The starting design is an antibody Fv modelled against tumor protein 63 (p63), where it sits across a patch of helices and adjoining loops.

Target sequence: GSYPTDCSIVSFLARLGCSSCLDYFTTQGLTTIYQIEHYSMDDLASLKIPEQFRHAIWKGILDHRQLHEFSSPSHLLRTPSS

Starting design: VH: EVQLQQSGPELVKPGASVKVSCKASGYTFTDYKIYWVKQNHGESLEWIAYIRTYRGVPFYNQKFQGKATVTLDKSSSTAFMHLNSLTSEDSAVYYCARRDDGIFFWGQGTLVTVSA VL: QAVVTQESALTTSPGETVTLTCRSSTGAVTTDNYANWVQEKPDHLFSGLIGVENNRAPGVPARFSGSLTGDKAVLTITGAQTEDEAIYFCALDYTDGTVFGGGTKLTVL

Predicted starting complex, target first:
Amino acid sequence: GSYPTDCSIVSFLARLGCSSCLDYFTTQGLTTIYQIEHYSMDDLASLKIPEQFRHAIWKGILDHRQLHEFSSPSHLLRTPSS
Amino acid sequence: EVQLQQSGPELVKPGASVKVSCKASGYTFTDYKIYWVKQNHGESLEWIAYIRTYRGVPFYNQKFQGKATVTLDKSSSTAFMHLNSLTSEDSAVYYCARRDDGIFFWGQGTLVTVSA
Amino acid sequence: QAVVTQESALTTSPGETVTLTCRSSTGAVTTDNYANWVQEKPDHLFSGLIGVENNRAPGVPARFSGSLTGDKAVLTITGAQTEDEAIYFCALDYTDGTVFGGGTKLTVL
């Protein structure tokens, strides 16, 4: 689509400073951001991602969603809230 | 405050269908999955399905595939569960719930009674 | 399909410590099962109590705690009170979904 050419989980985590979390995703067969774009915070906890990284990864997912919505004229996405 | 408001009780005949609604408020609807749970005869709980709310992606208990269909409407922050081809064994209280770090917040339940 | 087993009923007294257990038919309960606990009070009032990493829901008293002990998940109520009389369900996640235990009816005399 209109995303950068590298949509891998590796690149996603690198951009977030969360490369140490890669194994939590790959052990579940998760290799692209498209596979996790609909995940909830509960899903991130279920992957046993350490708490200190979960918020950054969640924000990364929200940013990905916002870029997707901007590139496709459609429904307005709301900003994250605590 | 988090609220999950379910539609009212249903009394239907065998073979009919029902659609139960679950309206969410007090939180960001697309941040959390909605689970659907059956309480059999006021005792045991069975997980039916959940739906990831960002794109409406469901995941079903194999036992309920073909029986239950879960959907949503993001604009109204509402999740739905459709039960088809009802029999007396489908008579139960049905709950929606939001799960956050393993903690369920429950709707008030919807009684479905299937009677000839 | 996995079966999650809990004591059917337990009786305790105010002030006592009581433990409720949750076992999996597939083997030991581990952190992969995402064990969590739900309370059903009279009037079909369901409340989440304990989530992952022993996370208590807002408003849940500190006397409630969760743990993994041996092969099972355990809910401990330290200093049980009369209002703790309820049915307690555990839920375990598996790759093919979530399974609830049969529930433990706790009586506080």

Every structure and binding effect described here is computed, not measured. Numbering runs sequentially along each chain; binder residues carry a VH or VL label, and unlabelled residues are the target's.

At the centre, VH K33, VH R52 and VH R99 form salt bridges with the target's acidic pair, D42 and D43. To one side, VH Y54 rests against E37, H38 and R65, while VH D31 lies on W58. The light chain reaches A45, S46, K48 and R54.

## Trial 1

Q: What does VH R99K + VL E53L, in CDR-H3 and CDR-L2, do to the starting design?

A: It makes binding less likely, by the model. VH R99 pairs with D42, and VL E53 with R54. Lysine keeps the charge but offers fewer hydrogen bonds, and leucine cannot form a salt bridge. Either could matter, but the variant has no reliable pose to inspect.

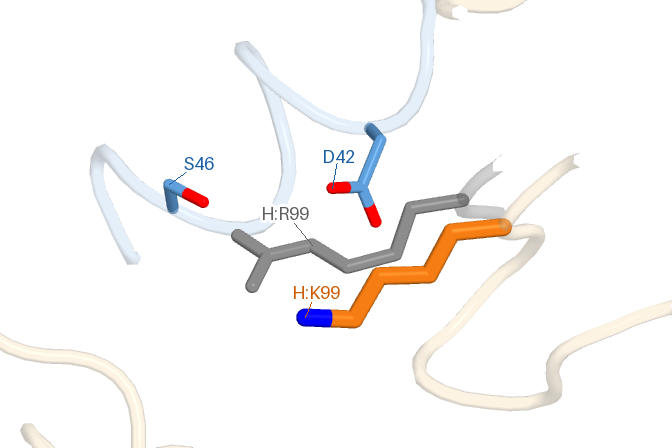
VH R99K beside D42 and S46, with the old side chain gray, the new one orange and target residues blue. Here and below, any dashes link polar atoms that lie close in one sampled model; the text counts only contacts that most of the models share.

## Trial 2

Q: How does VH Y35R + VH R55N, in CDR-H1 and CDR-H2, fare?

A: It underperforms the starting design in silico. VH Y35 only grazes D42, whereas VH R55 forms a salt bridge with E37 that neutral asparagine cannot keep. That loss is a plausible cause, though the new contacts are uncertain.

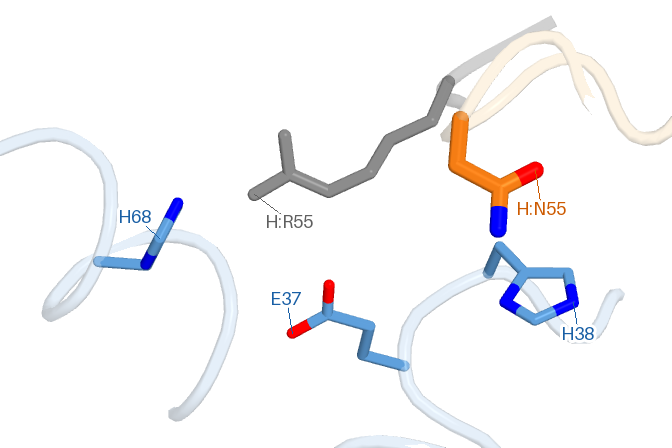
VH R55N, overlaid on the earlier design's pose, with E37, H38 and H68.

## Trial 3

Q: What follows from VH K33R + VH V57I, in the same two loops?

A: The design is far more likely to bind, by the model, and becomes the running best. VH K33 bridges to both D42 and D43; the arginine lies against D42 and bridges only to D43. VH I57 keeps the contact with H38 using a larger side chain.

Elsewhere, VH D31 gains contact with L62, VH Y32 with W58, and VH R55 packs against E37. VH R52 leaves Y39, and VL Y34 loses its hydrogen bonds to D42. Broader packing may explain the gain, but neither substitution can be credited alone.

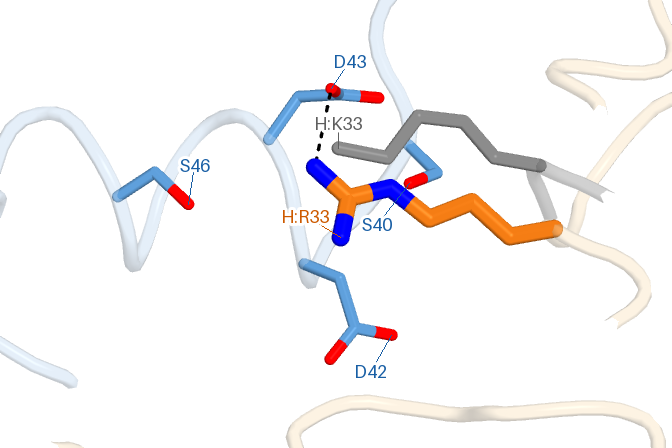
VH K33R with S40, D42, D43 and S46.

## Trial 4

Q: What happens when CDR-H3 takes VH D100P + VH D101N?

A: The variant underperforms the running best by a wide margin in silico. VH D100 hardly meets the target, but VH D101 touches M41, bridges to R54 and makes a backbone hydrogen bond with D42. Asparagine removes the charge and proline may distort the loop, though no dependable pose confirms this.

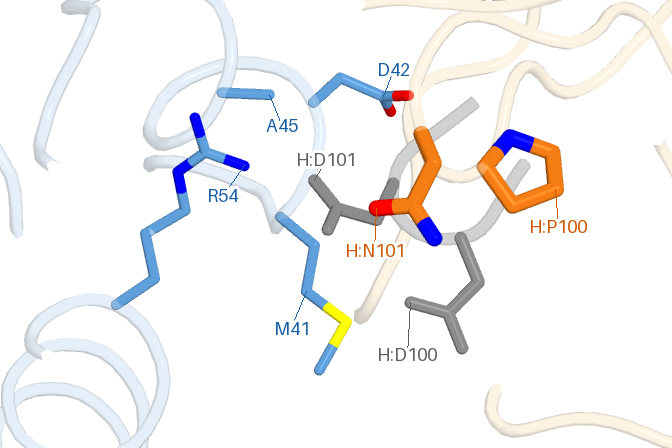
VH D100P and VH D101N with M41, D42, A45 and R54.

## Trial 5

Q: What is the effect of two tyrosines, VH T30Y + VH G102Y?

A: Binding becomes far less likely, by the model. Both original residues make backbone hydrogen bonds, VH T30 in CDR-H1 with R65 and VH G102 in CDR-H3 with D42. The variant cannot be placed with confidence; perhaps a ring does not fit where glycine approaches the target.

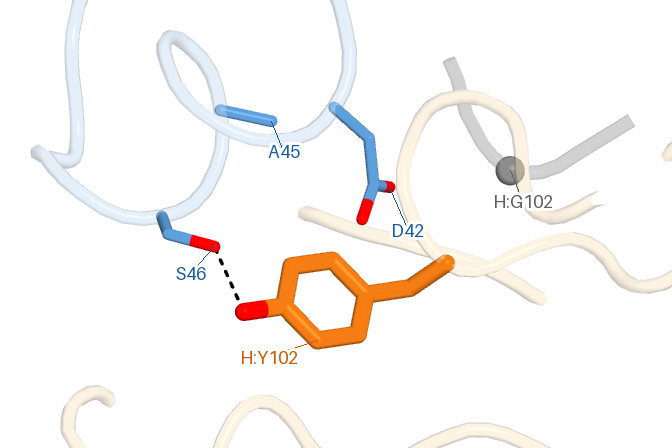
VH G102Y with D42, A45 and S46.

## Trial 6

Q: How does the design respond to VH T30S + VH D31F in CDR-H1?

A: It underperforms heavily in silico, with no settled pose. Serine could retain the backbone bond to R65. VH D31, however, both lies against W58 and L62 and forms a salt bridge with R65. Phenylalanine might suit the first two but has no comparable polar group for the arginine.

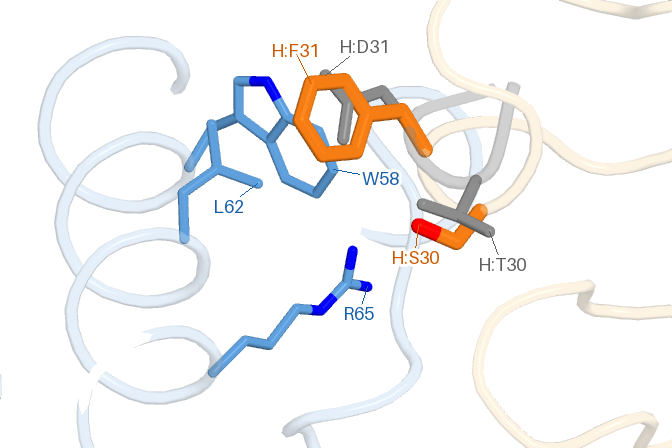
VH T30S and VH D31F with W58, L62 and R65.

## Trial 7

Q: What about VH Y54D + VH I57V in CDR-H2?

A: By the model, this variant is far less likely to bind, and its placement is uncertain. Aspartate removes the ring that covers E37, H38 and R65 and may be repelled by E37. Returning to valine also trims the side chain touching H38.

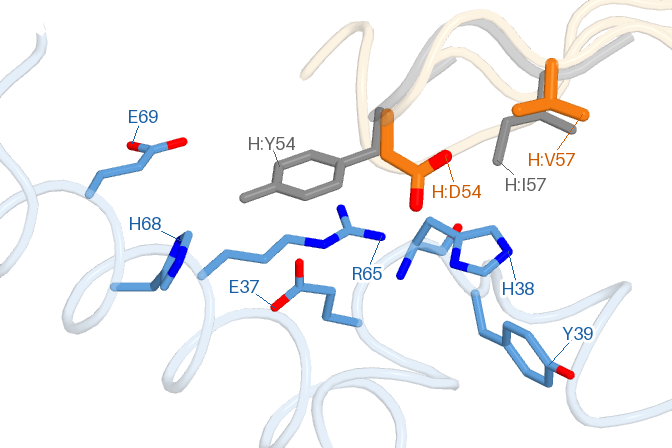
VH Y54D and VH I57V, overlaid on the earlier design's pose, with E37, H38, Y39, R65, H68 and E69.

## Trial 8

Q: How does VH D31Q + VH R99A compare with the running best?

A: It underperforms greatly in silico. The substitutions remove the charges behind two salt bridges, VH D31 to R65 and VH R99 to D42, and alanine is probably too short to pack against D42. No trustworthy pose emerges, and the two effects cannot be separated.

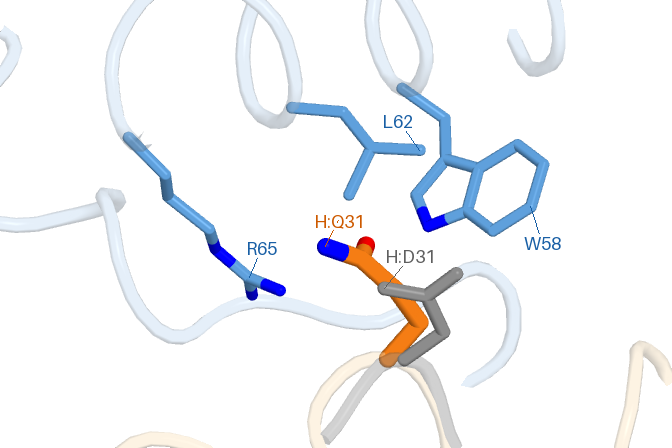
VH D31Q, overlaid on the earlier design's pose, with W58, L62 and R65.

## Trial 9

Q: What comes of VH R52Y + VH D101N?

A: The model rates it far less likely to bind and finds no firm placement. VH R52 pairs with D43, and VH D101 with R54. Both replacements can hydrogen bond but are neutral, which suggests that polarity alone is not enough at one or both sites.

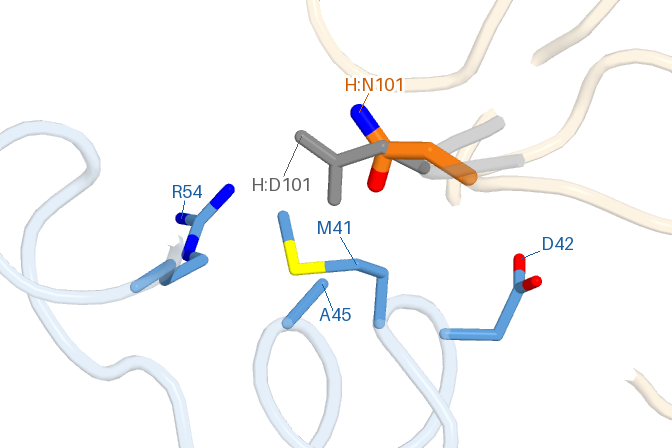
VH D101N with M41, D42, A45 and R54.

## Trial 10

Q: What does VH D31N + VL E53D do?

A: It outperforms the running best in silico, and both substitutions are carried forward. VH N31 stays against W58 and L62 and exchanges the salt bridge with R65 for a hydrogen bond. VL D53 keeps the bridge to R54 and now packs against E51 instead of bonding to its backbone, with the two like charges still close. These contacts do not clearly explain the gain.

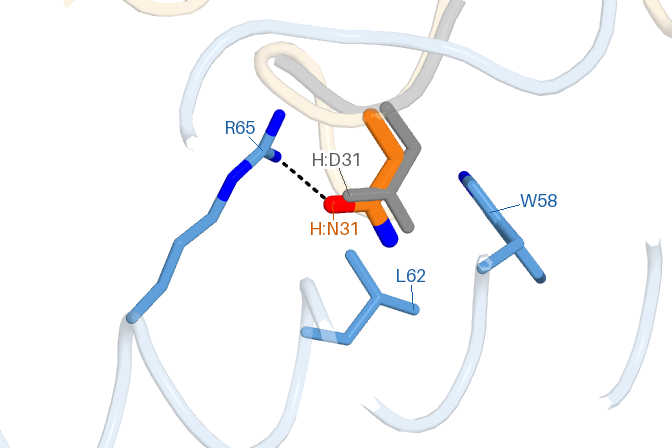
VH D31N with W58, L62 and R65.

## Trial 11

Q: What is the effect of two lysines, VH R52K + VL N55K?

A: The design is more likely to bind, by the model, and becomes the running best. VH K52 preserves the packing and salt bridge with D43. In CDR-L2, VL K55 turns a hydrogen bond with E51 into a salt bridge, while VL D32 loses its packing against K48. The new charge pair is a plausible reason, though it is not tested alone.

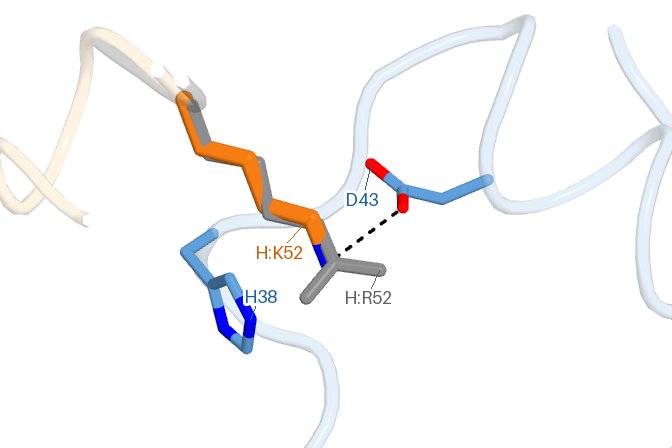
VH R52K with H38 and D43.

## Trial 12

Q: How does VH Y54L + VH D101G fare?

A: In silico, it underperforms by a large margin. Leucine still touches H38 and R65 but misses E37. Glycine keeps the backbone bond with D42 but gives up M41 and the bridge to R54. VH T30 also loses its bond to R65, and VH K52 its packing against D43. These losses apparently outweigh removing a negative charge near D42.

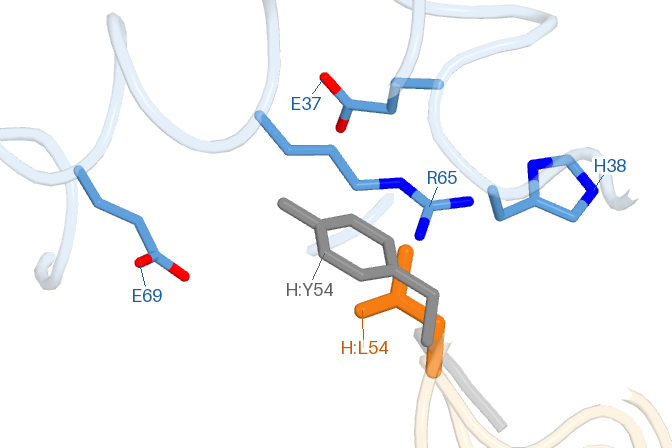
VH Y54L with E37, H38, R65 and E69.

## Trial 13

Q: What happens with VH Y54P + VL Y34Q?

A: Binding is far less likely, by the model. Proline likewise keeps H38 and R65 and loses E37. In CDR-L1, VL Y34 lies against A45 and S46 and bonds to the A45 backbone, whereas glutamine makes only a hydrogen bond to S46. VH K52 again loses packing against D43. Both rings may supply surface that their replacements lack.

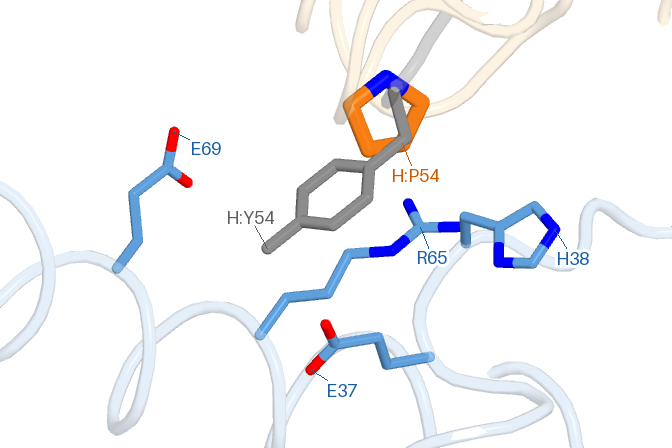
VH Y54P with E37, H38, R65 and E69.

## Trial 14

Q: What results from VH Y54H + VL K55N?

A: The pair underperforms sharply in silico. Histidine is aromatic but smaller than tyrosine, and it too touches H38 and R65 without E37. VL N55 only brushes E51, so that salt bridge is gone. Either loss could contribute.

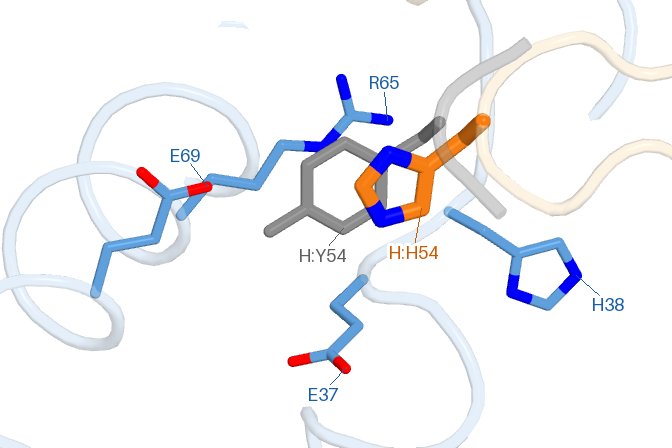
VH Y54H with E37, H38, R65 and E69.

## Trial 15

Q: What if CDR-H1 returns to its starting sequence through VH N31D + VH R33K?

A: The design is far less likely to bind than the running best, by the model. VH N31 meets W58, L62 and R65, and VH R33 meets D42 and D43. The variant has no reliable pose, although both restored residues contact the target in the starting design, so their value may depend on the surrounding substitutions.

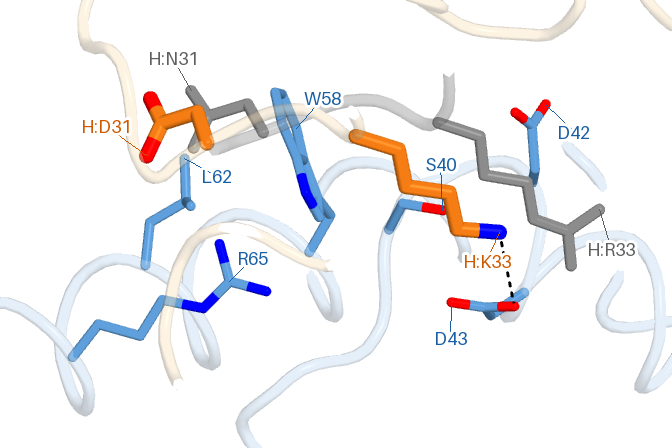
VH N31D and VH R33K with S40, D42, D43, W58, L62 and R65.

## Trial 16

Q: How does the design take VH T30L + VH D101V?

A: It underperforms in silico. Both backbone hydrogen bonds survive, and valine still touches M41, but the bridge to R54 disappears. VH N31 loses L62, and VH K52 its packing against D43. The drop is smaller than in trial 12, possibly because the M41 contact remains or because VH Y54 is intact.

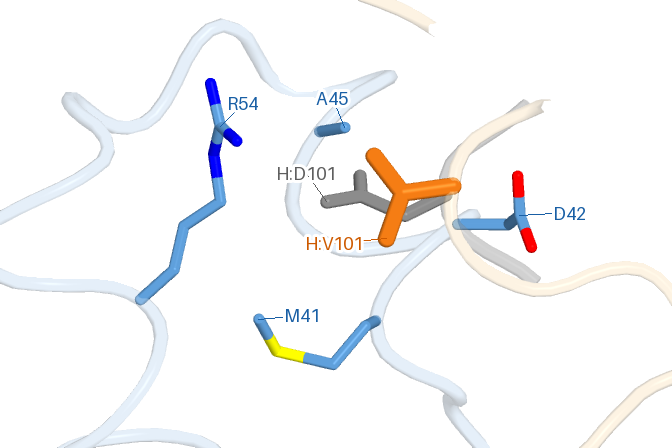
VH D101V with M41, D42, A45 and R54.

## Trial 17

Q: What does VH K52L + VH G102F bring?

A: By the model, it is far less likely to bind, and no dependable pose is found. Leucine cannot form the salt bridge with D43. Phenylalanine, like tyrosine before it, may crowd the spot where VH G102 bonds to D42.

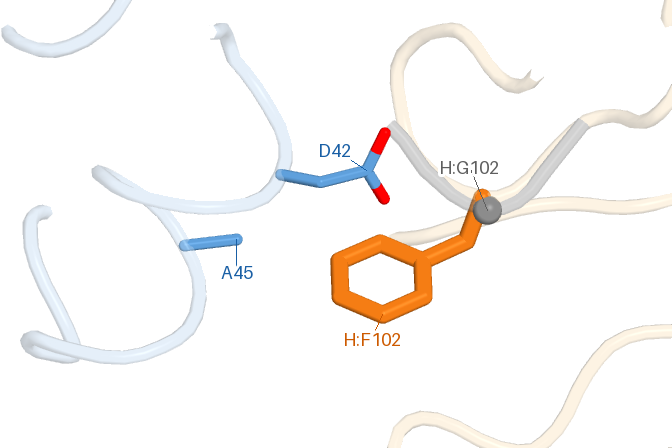
VH G102F, overlaid on the earlier design's pose, with D42 and A45.

## Trial 18

Q: What is the outcome of VL V52N + VL D53S in CDR-L2?

A: It underperforms the running best in silico. Asparagine gives up valine's contact with A45 and only skims E51 and R54, while serine loses the R54 bridge and finds no steady partner. Packing of VH N31 against L62 and VL Y34 against S46 also goes. New packing of VH R33 against D43 and VL D32 against K48 seems insufficient to compensate.

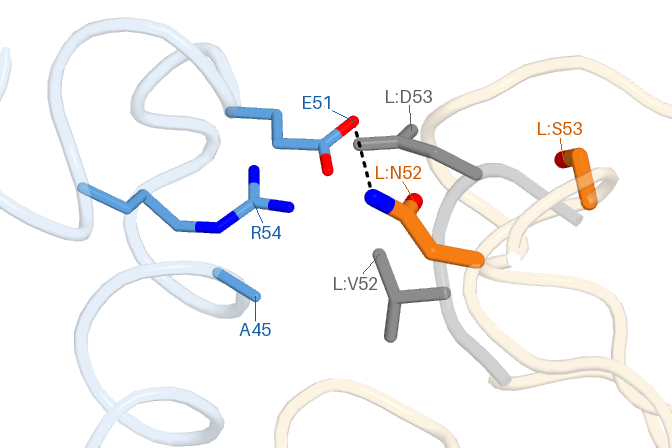
VL V52N and VL D53S with A45, E51 and R54.

## The resulting design

The overall best comes from trial 11 and carries VH D31N + VH K33R + VH R52K + VH V57I + VL E53D + VL N55K. By the model, it is far more likely to bind than the starting design, and its interface is predicted with confidence.

Final design: VH: EVQLQQSGPELVKPGASVKVSCKASGYTFTNYRIYWVKQNHGESLEWIAYIKTYRGIPFYNQKFQGKATVTLDKSSSTAFMHLNSLTSEDSAVYYCARRDDGIFFWGQGTLVTVSA VL: QAVVTQESALTTSPGETVTLTCRSSTGAVTTDNYANWVQEKPDHLFSGLIGVDNKRAPGVPARFSGSLTGDKAVLTITGAQTEDEAIYFCALDYTDGTVFGGGTKLTVL

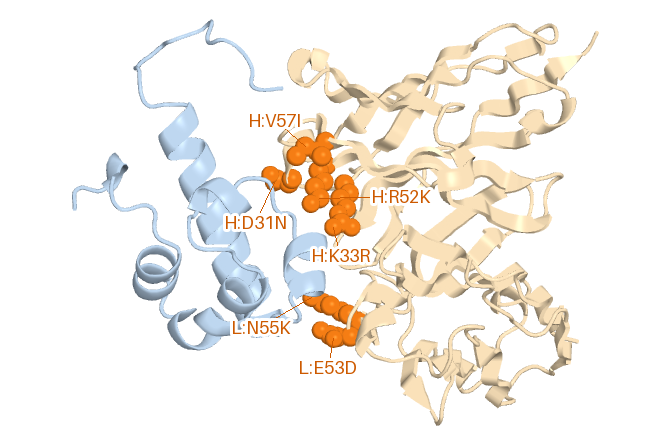
The whole final complex, with the target pale blue, the binder pale orange and side chains that differ from the start as orange spheres.

## What this target wants

Because substitutions come in pairs, preferences at single positions are inferences. The predictions favor positive side chains facing the target's acids: VH R33, VH K52 and VH R99 around D42 and D43, VH R55 at E37, and VL K55 at E51. They favor aspartates at VH 101 and VL 53, both paired with R54.

Around these charges, the predictions favor tyrosine at VH 54 to span E37, H38 and R65, isoleucine at VH 57 against H38, and VL Y34 and VL V52 over A45. At VH 31, a small polar residue such as asparagine can lie on W58 and L62 while bonding to R65.

They disfavor designs that neutralize the partners of D42, D43 or R54, shrink VH Y54, or put a bulky ring in place of VH G102. Keeping a charge is no guarantee either: the best predicted combination has arginine at VH 33 but lysine at VH 52, so side-chain shape deserves testing at each site.